# Reading a minibinder interface through its side chains

The target is an N-acetyltransferase domain-containing protein from Poribacteria bacterium, possibly a single domain of it: MANVVLKRVSPENRDECLALSVADSQQGLVASNAKSLGEAEGNATFHPYAVYEARAPHQDEPRMVGFTMYEVLNGIGFITRIMIDERYQRQGFGRAATAEVIQRLRQDPAVETIATSHLRHNDLAARLFAGLGFREWRPEWASDMPHERVLRLPEGDADPGASSDADQPRR

The starting design is a 79-residue minibinder: SRAEVLAEMQQALREARAEAKAEMSLPKGEFKKKTKETQKALKKKLRKLKGKDPDVTLKDVRRPVKDYRRYVFFLKRQQ

Modelled complex:
Amino acid sequence: MANVVLKRVSPENRDECLALSVADSQQGLVASNAKSLGEAEGNATFHPYAVYEARAPHQDEPRMVGFTMYEVLNGIGFITRIMIDERYQRQGFGRAATAEVIQRLRQDPAVETIATSHLRHNDLAARLFAGLGFREWRPEWASDMPHERVLRLPEGDADPGASSDADQPRR
Amino acid sequence: SRAEVLAEMQQALREARAEAKAEMSLPKGEFKKKTKETQKALKKKLRKLKGKDPDVTLKDVRRPVKDYRRYVFFLKRQQ
């Protein structure tokens, strides 16, 4: 499994994070990192992180490969965004970054439920989250959000070993 | 009966969710304030309903409140 390190977005790494780009075919369907970071500046419940490839002991600088953001509010730990730069996709970084977020959310005492959502036609996101053990969550009110699939981690589910390396930001 | 009280609790929950949905056109700060007021009103109504039948438990009150909070979280994302 690819190894990643999550570092908070800061003035020092913000411009590099803003320069990350998904494939052209993915750009019309996802929020930009600029939009996501703007949302986080106004709201402390958002936790934006740059995703770095874990470096070998002899590397001078870790390489930024992606961006992720989650929100903790109302007992929900919600994965709002995951993207891996086009150059680094299909190497397991998206799965590794998401798994690290899940681990952090499991350790957070304010989090009762780990959840996410994606547009129903976003097959890459569907495969990523299914491989990490997310299952569709169909609360009575889900019909008020007909364009999205709401997912959560069931209690005690084991990670079944996802194969998807592609990542997309989510709105 | 317990079943009748639970049905009333579900109706109260549906009314609270409808109120929150109707308030999505408000600015985000006002939406947050109004949905918190609705949550408090829902809790109060559910506690009153619990008192109608000794077989209704605190879990029966907590579950609809939790559902309401989750719903508001997801509504907020639609703004």

The target's site combines hydrophobic strand residues (L73, I76, F78, V150), neighbouring loops (N74, E112, W137, M145) and a helix bearing E140, W141 and D144. The binder's first helix meets that helix, while its third lies across the site. None of these binders has been made or assayed, so every structure and outcome is a computed prediction.

## 1. K66Y

What happens when tyrosine replaces K66 in the binder's third helix? The design scores below the start, which remains the working design. The lysine forms a salt bridge with target E112, which neutral tyrosine cannot do. That loss may matter, but the variant has no reliable pose to confirm it.

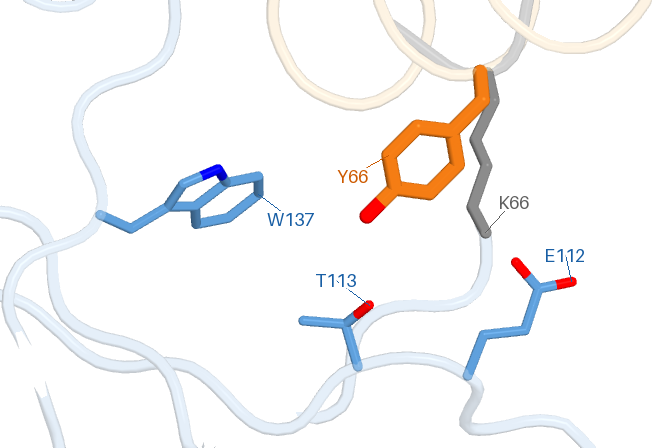
K66Y is laid onto the earlier pose near target E112, T113 and W137, with the old side chain gray, the new one orange and target residues blue. The close-ups each come from a single predicted structure, whose polar contacts are dashed; a bond that most other predictions lack is treated as absent in the text.

## 2. R69L and F73V

How do the aliphatic replacements R69L and F73V fare on the same helix? Predicted binding is reduced, and neither is kept. Binder R69 makes a backbone hydrogen bond with target N74, while binder F73 rests against target E71, L73, I76 and F78. Valine probably covers less of that patch, but the new pose is uncertain and either replacement could be responsible.

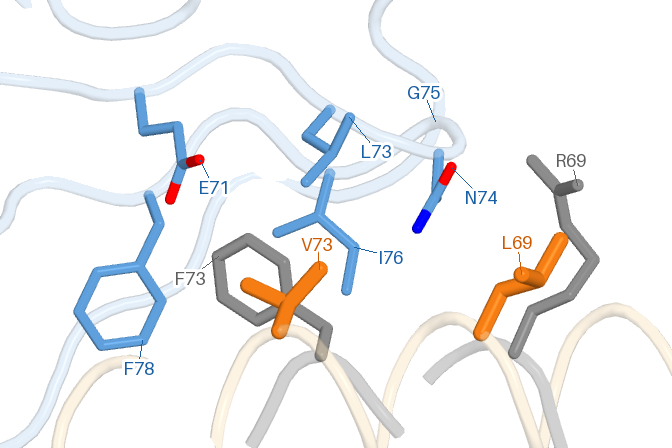
R69L and F73V appear with target E71, L73, N74, I76 and F78.

## 3. F74A

What if F74A trims a third-helix ring to a methyl group? The modelled interface deteriorates sharply, so phenylalanine stays. Its ring nestles among target F78, W137, W141, M145 and V150. The variant cannot be placed with confidence, but alanine presumably leaves this hydrophobic pocket unfilled.

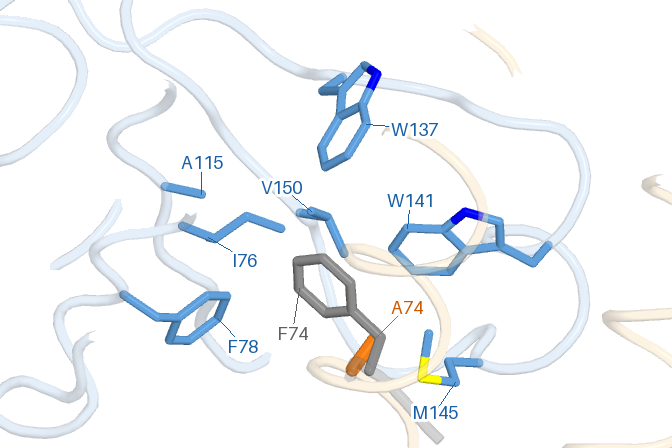
F74A is shown among target I76, F78, W137, W141, M145 and V150.

## 4. R70N

Does removing a third-helix charge with R70N help or hurt? It is expected to help, and this becomes the working design. The arginine lies against target I76 and W137 and hydrogen-bonds to T113, but sits close to the target's positive R152. Asparagine keeps the packing without the charge. Relief from repulsion plausibly outweighs losing both the T113 bond and the backbone bond between binder R69 and target N74.

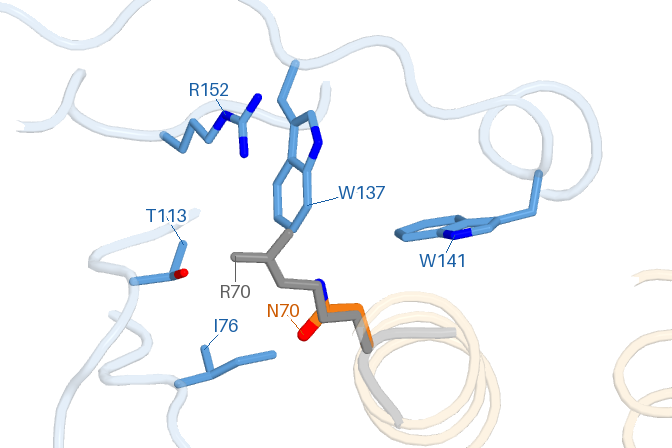
R70N is drawn with target I76, T113, W137, W141 and R152.

## 5. D55G and N70Y

What follows from N70Y, together with D55G in a binder loop? The modelled interface improves, and both replacements join the working design. Tyrosine, still uncharged, extends the packing from target I76 and W137 to G75 and T113, and hydrogen-bonds to E112. Binder R69 regains its backbone bond and binder F74 reaches target I76, although binder K66 loses its salt bridge.

Binder position 55 makes no lasting target contact before or after. The tyrosine is therefore the likelier cause, though it is not tested alone.

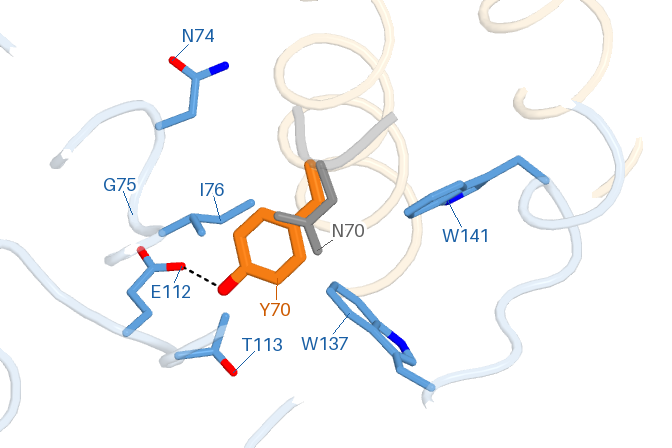
N70Y is shown beside target G75, I76, E112, T113 and W137.

## 6. R69F and Y71F

How does the third helix take the phenylalanines of R69F and Y71F? The design scores far below the working design and is dropped. Binder F69 leans on target L73, N74 and I76, but gives up arginine's hydrogen bonds to N74 and salt bridge with E112. Binder F71 touches target W141, D144 and M145, yet lacks the hydroxyl that bonds to D144. Added packing seems a poor exchange for these polar links, though the two effects cannot be separated.

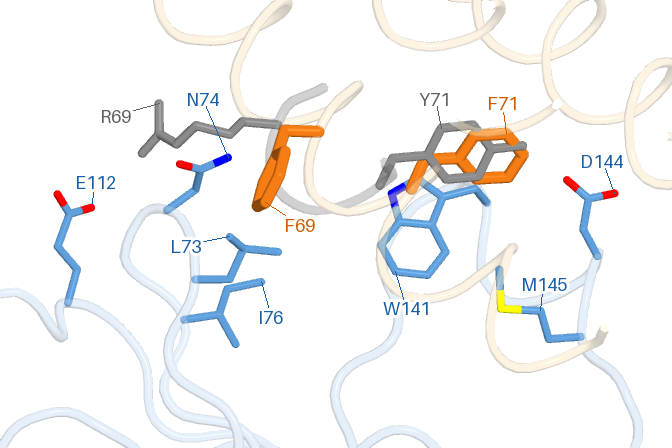
R69F and Y71F appear with target L73, N74, I76, E112, W141, D144 and M145.

## 7. V72Y and R77Y

What about tyrosines further along, V72Y and R77Y? The pair is predicted to destabilize the complex greatly and is not kept. Binder V72 only grazes target N74, while binder R77 lies on target F78 despite the like charge of target R81 nearby. Neither tyrosine finds a steady contact, and hydrogen bonds from binder R69 and Y70 disappear.

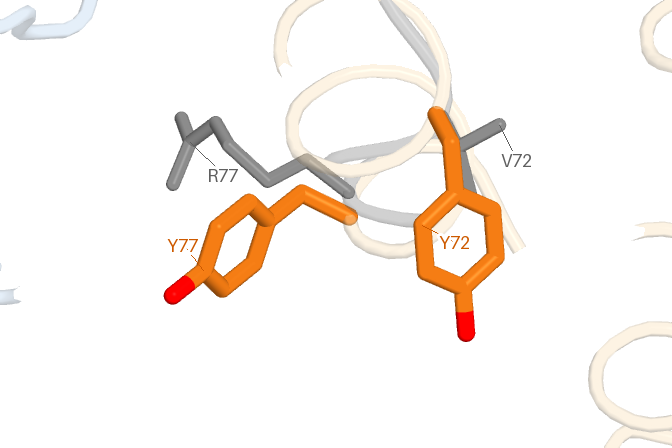
V72Y and R77Y are shown with the old binder laid onto the new pose and no target residue near enough to draw.

## 8. R17Q and T35V

What do R17Q in the first helix and T35V in the second do? Predicted binding is greatly reduced, and the working design stands. Glutamine still meets target W141 but cannot keep arginine's salt bridge with target E140. The pose shifts, and binder D67, R69 and Y70 lose hydrogen bonds. Binder position 35 has no persistent target contact either way, so the lost charge is the likelier, though unproven, cause.

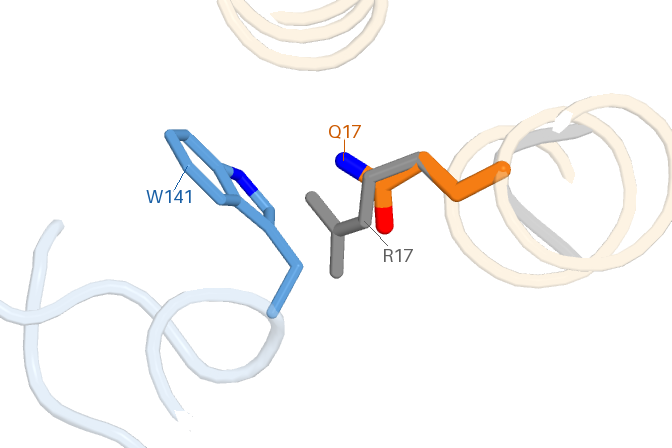
R17Q appears beside target W141, with the old binder laid onto the new pose.

## 9. F74M

Can a flexible hydrophobic chain stand in for a ring, as in F74M? The modelled interface deteriorates severely, and the replacement is discarded. Methionine holds on to target W141 and M145 but loses I76, F78, W137 and V150. The binder shifts, and its R69 comes away from target N74. This suggests that the pocket needs the ring's breadth and rigidity as well as its hydrophobicity.

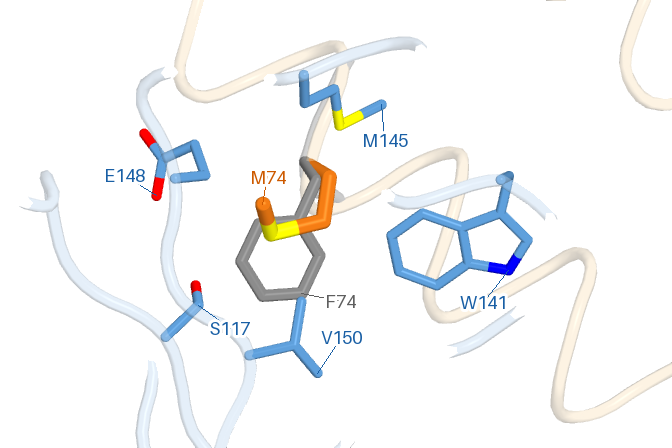
F74M is shown with target S117, W141, M145, E148 and V150, the old binder laid onto the new pose.

## 10. Q10V and R77S

How does Q10V in the first helix combine with R77S in the third? The pair is expected to hurt badly and is left behind. Binder Q10 only brushes target E140, whereas binder R77 covers target F78 with a long chain that serine lacks. With no trustworthy new pose, the blame cannot be assigned.

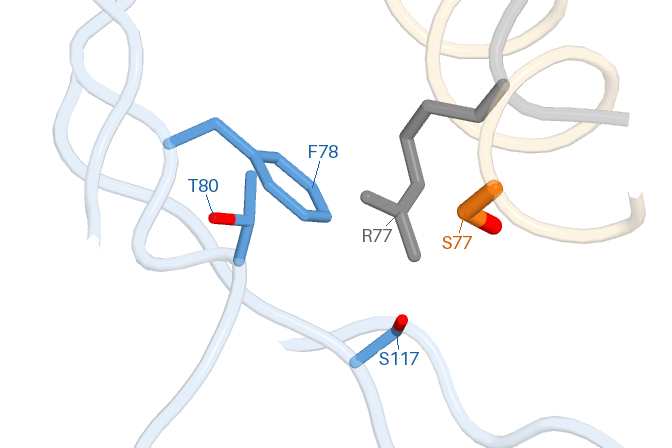
R77S is drawn near target F78, T80 and S117.

## 11. R77L

And R77L on its own? It scores far below the working design, so arginine stays. Leucine might seem suited to target F78, and it removes a positive charge near target R81, yet no dependable pose emerges. Arginine's reach, or its ability to lie against an aromatic ring, may be worth more than the repulsion costs.

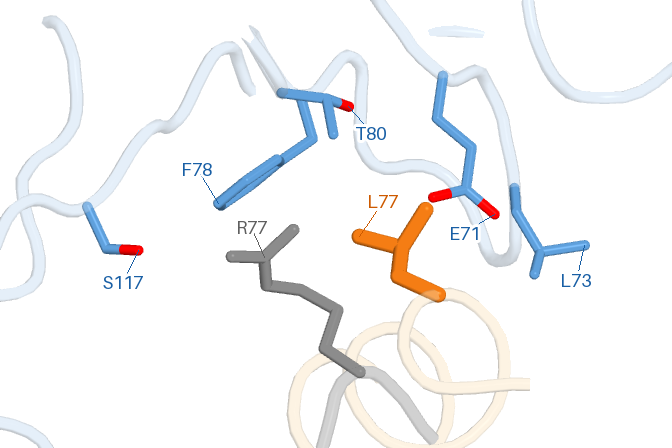
R77L is laid onto the earlier pose near target E71, L73, F78, T80 and S117.

## 12. R69I

What does the branched side chain of R69I do? It is predicted to destabilize the complex strongly and is not adopted. Isoleucine still touches target N74, but the hydrogen bonds there and the salt bridge with target E112 vanish. Binder K66 picks up E112, while binder Y70 switches its hydrogen bond from E112 to target T113. Together with designs 2 and 6, this suggests that binder position 69 needs polar chemistry.

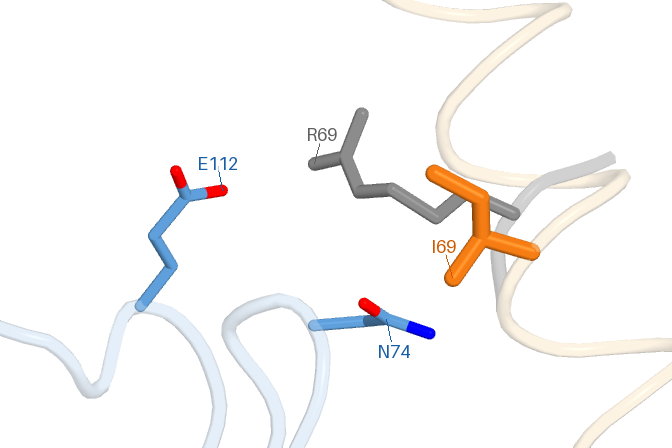
R69I appears with target N74 and E112.

## 13. K66N

Binder K66 now only skims target E112, so what does K66N change? Predicted binding is sharply reduced, and lysine is retained. Asparagine has no stable target contact, and binder K21 stops packing against target D144. These small changes do not explain so large an effect.

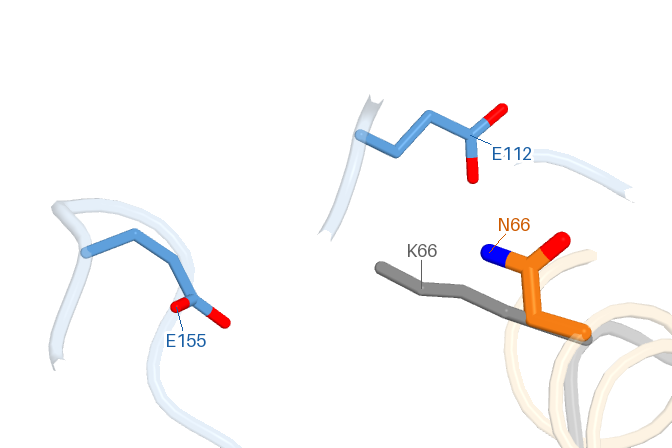
K66N is shown near target E112 and E155.

## 14. R47E and V72I

What comes of R47E in the second helix with V72I in the third? Predicted binding is improved, and both enter the working design. Binder position 47 has no steady target contact with either charge, and isoleucine grazes target N74 much as valine does. The contacts reveal neither the reason for the gain nor which replacement supplies it.

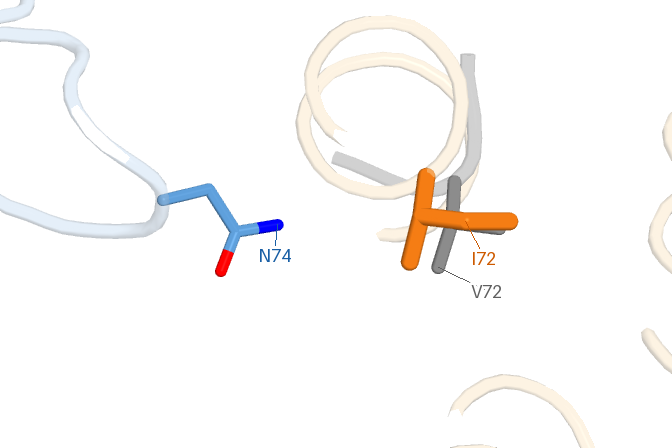
V72I is drawn beside target N74.

## 15. D67L and F74M

Does F74M behave differently alongside D67L on the same helix? The pair scores far below the working design and is set aside. Leucine forfeits aspartate's hydrogen bond to target W141 and hardly reaches W137. Methionine contacts target F78, W141, M145 and V150 but misses I76 and W137, and binder R69 and Y70 lose hydrogen bonds as the pose shifts. Given design 9, F74M may account for the drop, leaving the effect of D67L unknown.

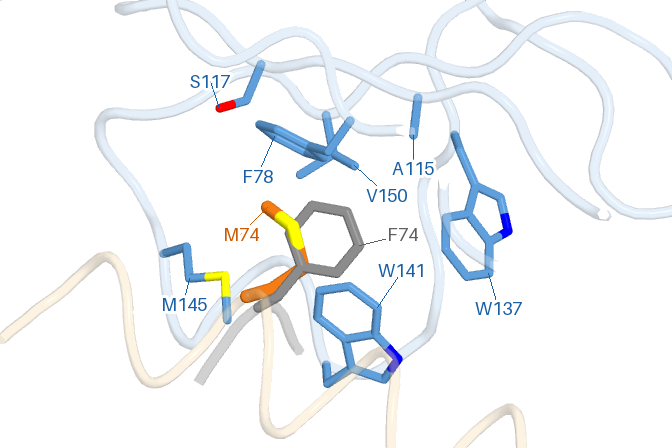
F74M is shown among target F78, W137, W141, M145 and V150.

## 16. R17K

Is one positive side chain as good as another in R17K? The modelled interface deteriorates greatly, so arginine remains. Lysine makes only glancing contact with target E140 and W141, where arginine forms a salt bridge and packs. Binder R14 also loses its bridge to E140, and binder Y71 its hydrogen bond to target D144. Read with design 8, this points to a need for arginine's length and flat guanidinium group as well as its charge.

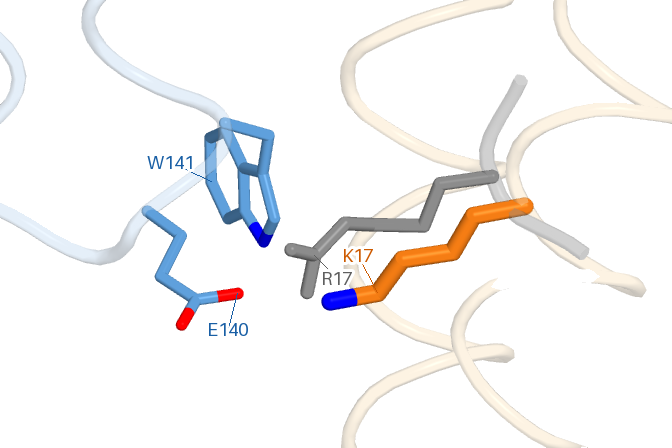
R17K appears with target E140 and W141.

## What the target asks of a binder

The best overall is design 14, which carries R47E, D55G, R70Y and V72I relative to the start. It scores far above the starting design, and its interface is predicted with confidence.

Its sequence is: SRAEVLAEMQQALREARAEAKAEMSLPKGEFKKKTKETQKALKKKLEKLKGKDPGVTLKDVRRPVKDYRYYIFFLKRQQ

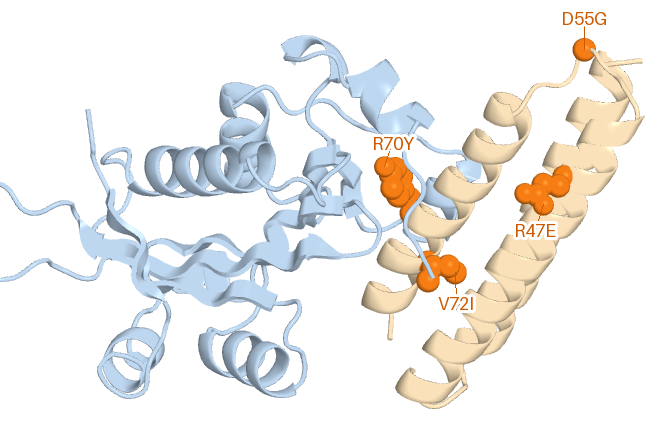
The whole final complex shows the target in pale blue and the binder in pale orange, with side chains that differ from the start as orange spheres.

The predictions favor an aromatic centre on the binder's third helix. Binder F74 fills the pocket of target I76, F78, W137, W141 and V150, and binder F73, never varied alone, covers the adjacent strands. Binder position 70 does better uncharged near target R152, with tyrosine in the best design.

Around that centre, they favor specific polar partners: binder R17 against target E140 and W141, binder R69 against target N74 and E112, and binder R77 over target F78. They also favor lysine at binder position 66, for less clear reasons. The hydrogen bonds of binder D67 and Y71 may contribute, but the evidence comes only from paired replacements.

The predictions argue against replacing the ring of binder F74 with a small or flexible chain, trading the arginines at 17, 69 and 77 for shorter or hydrophobic residues, and assuming that a lightly touching residue is free to change.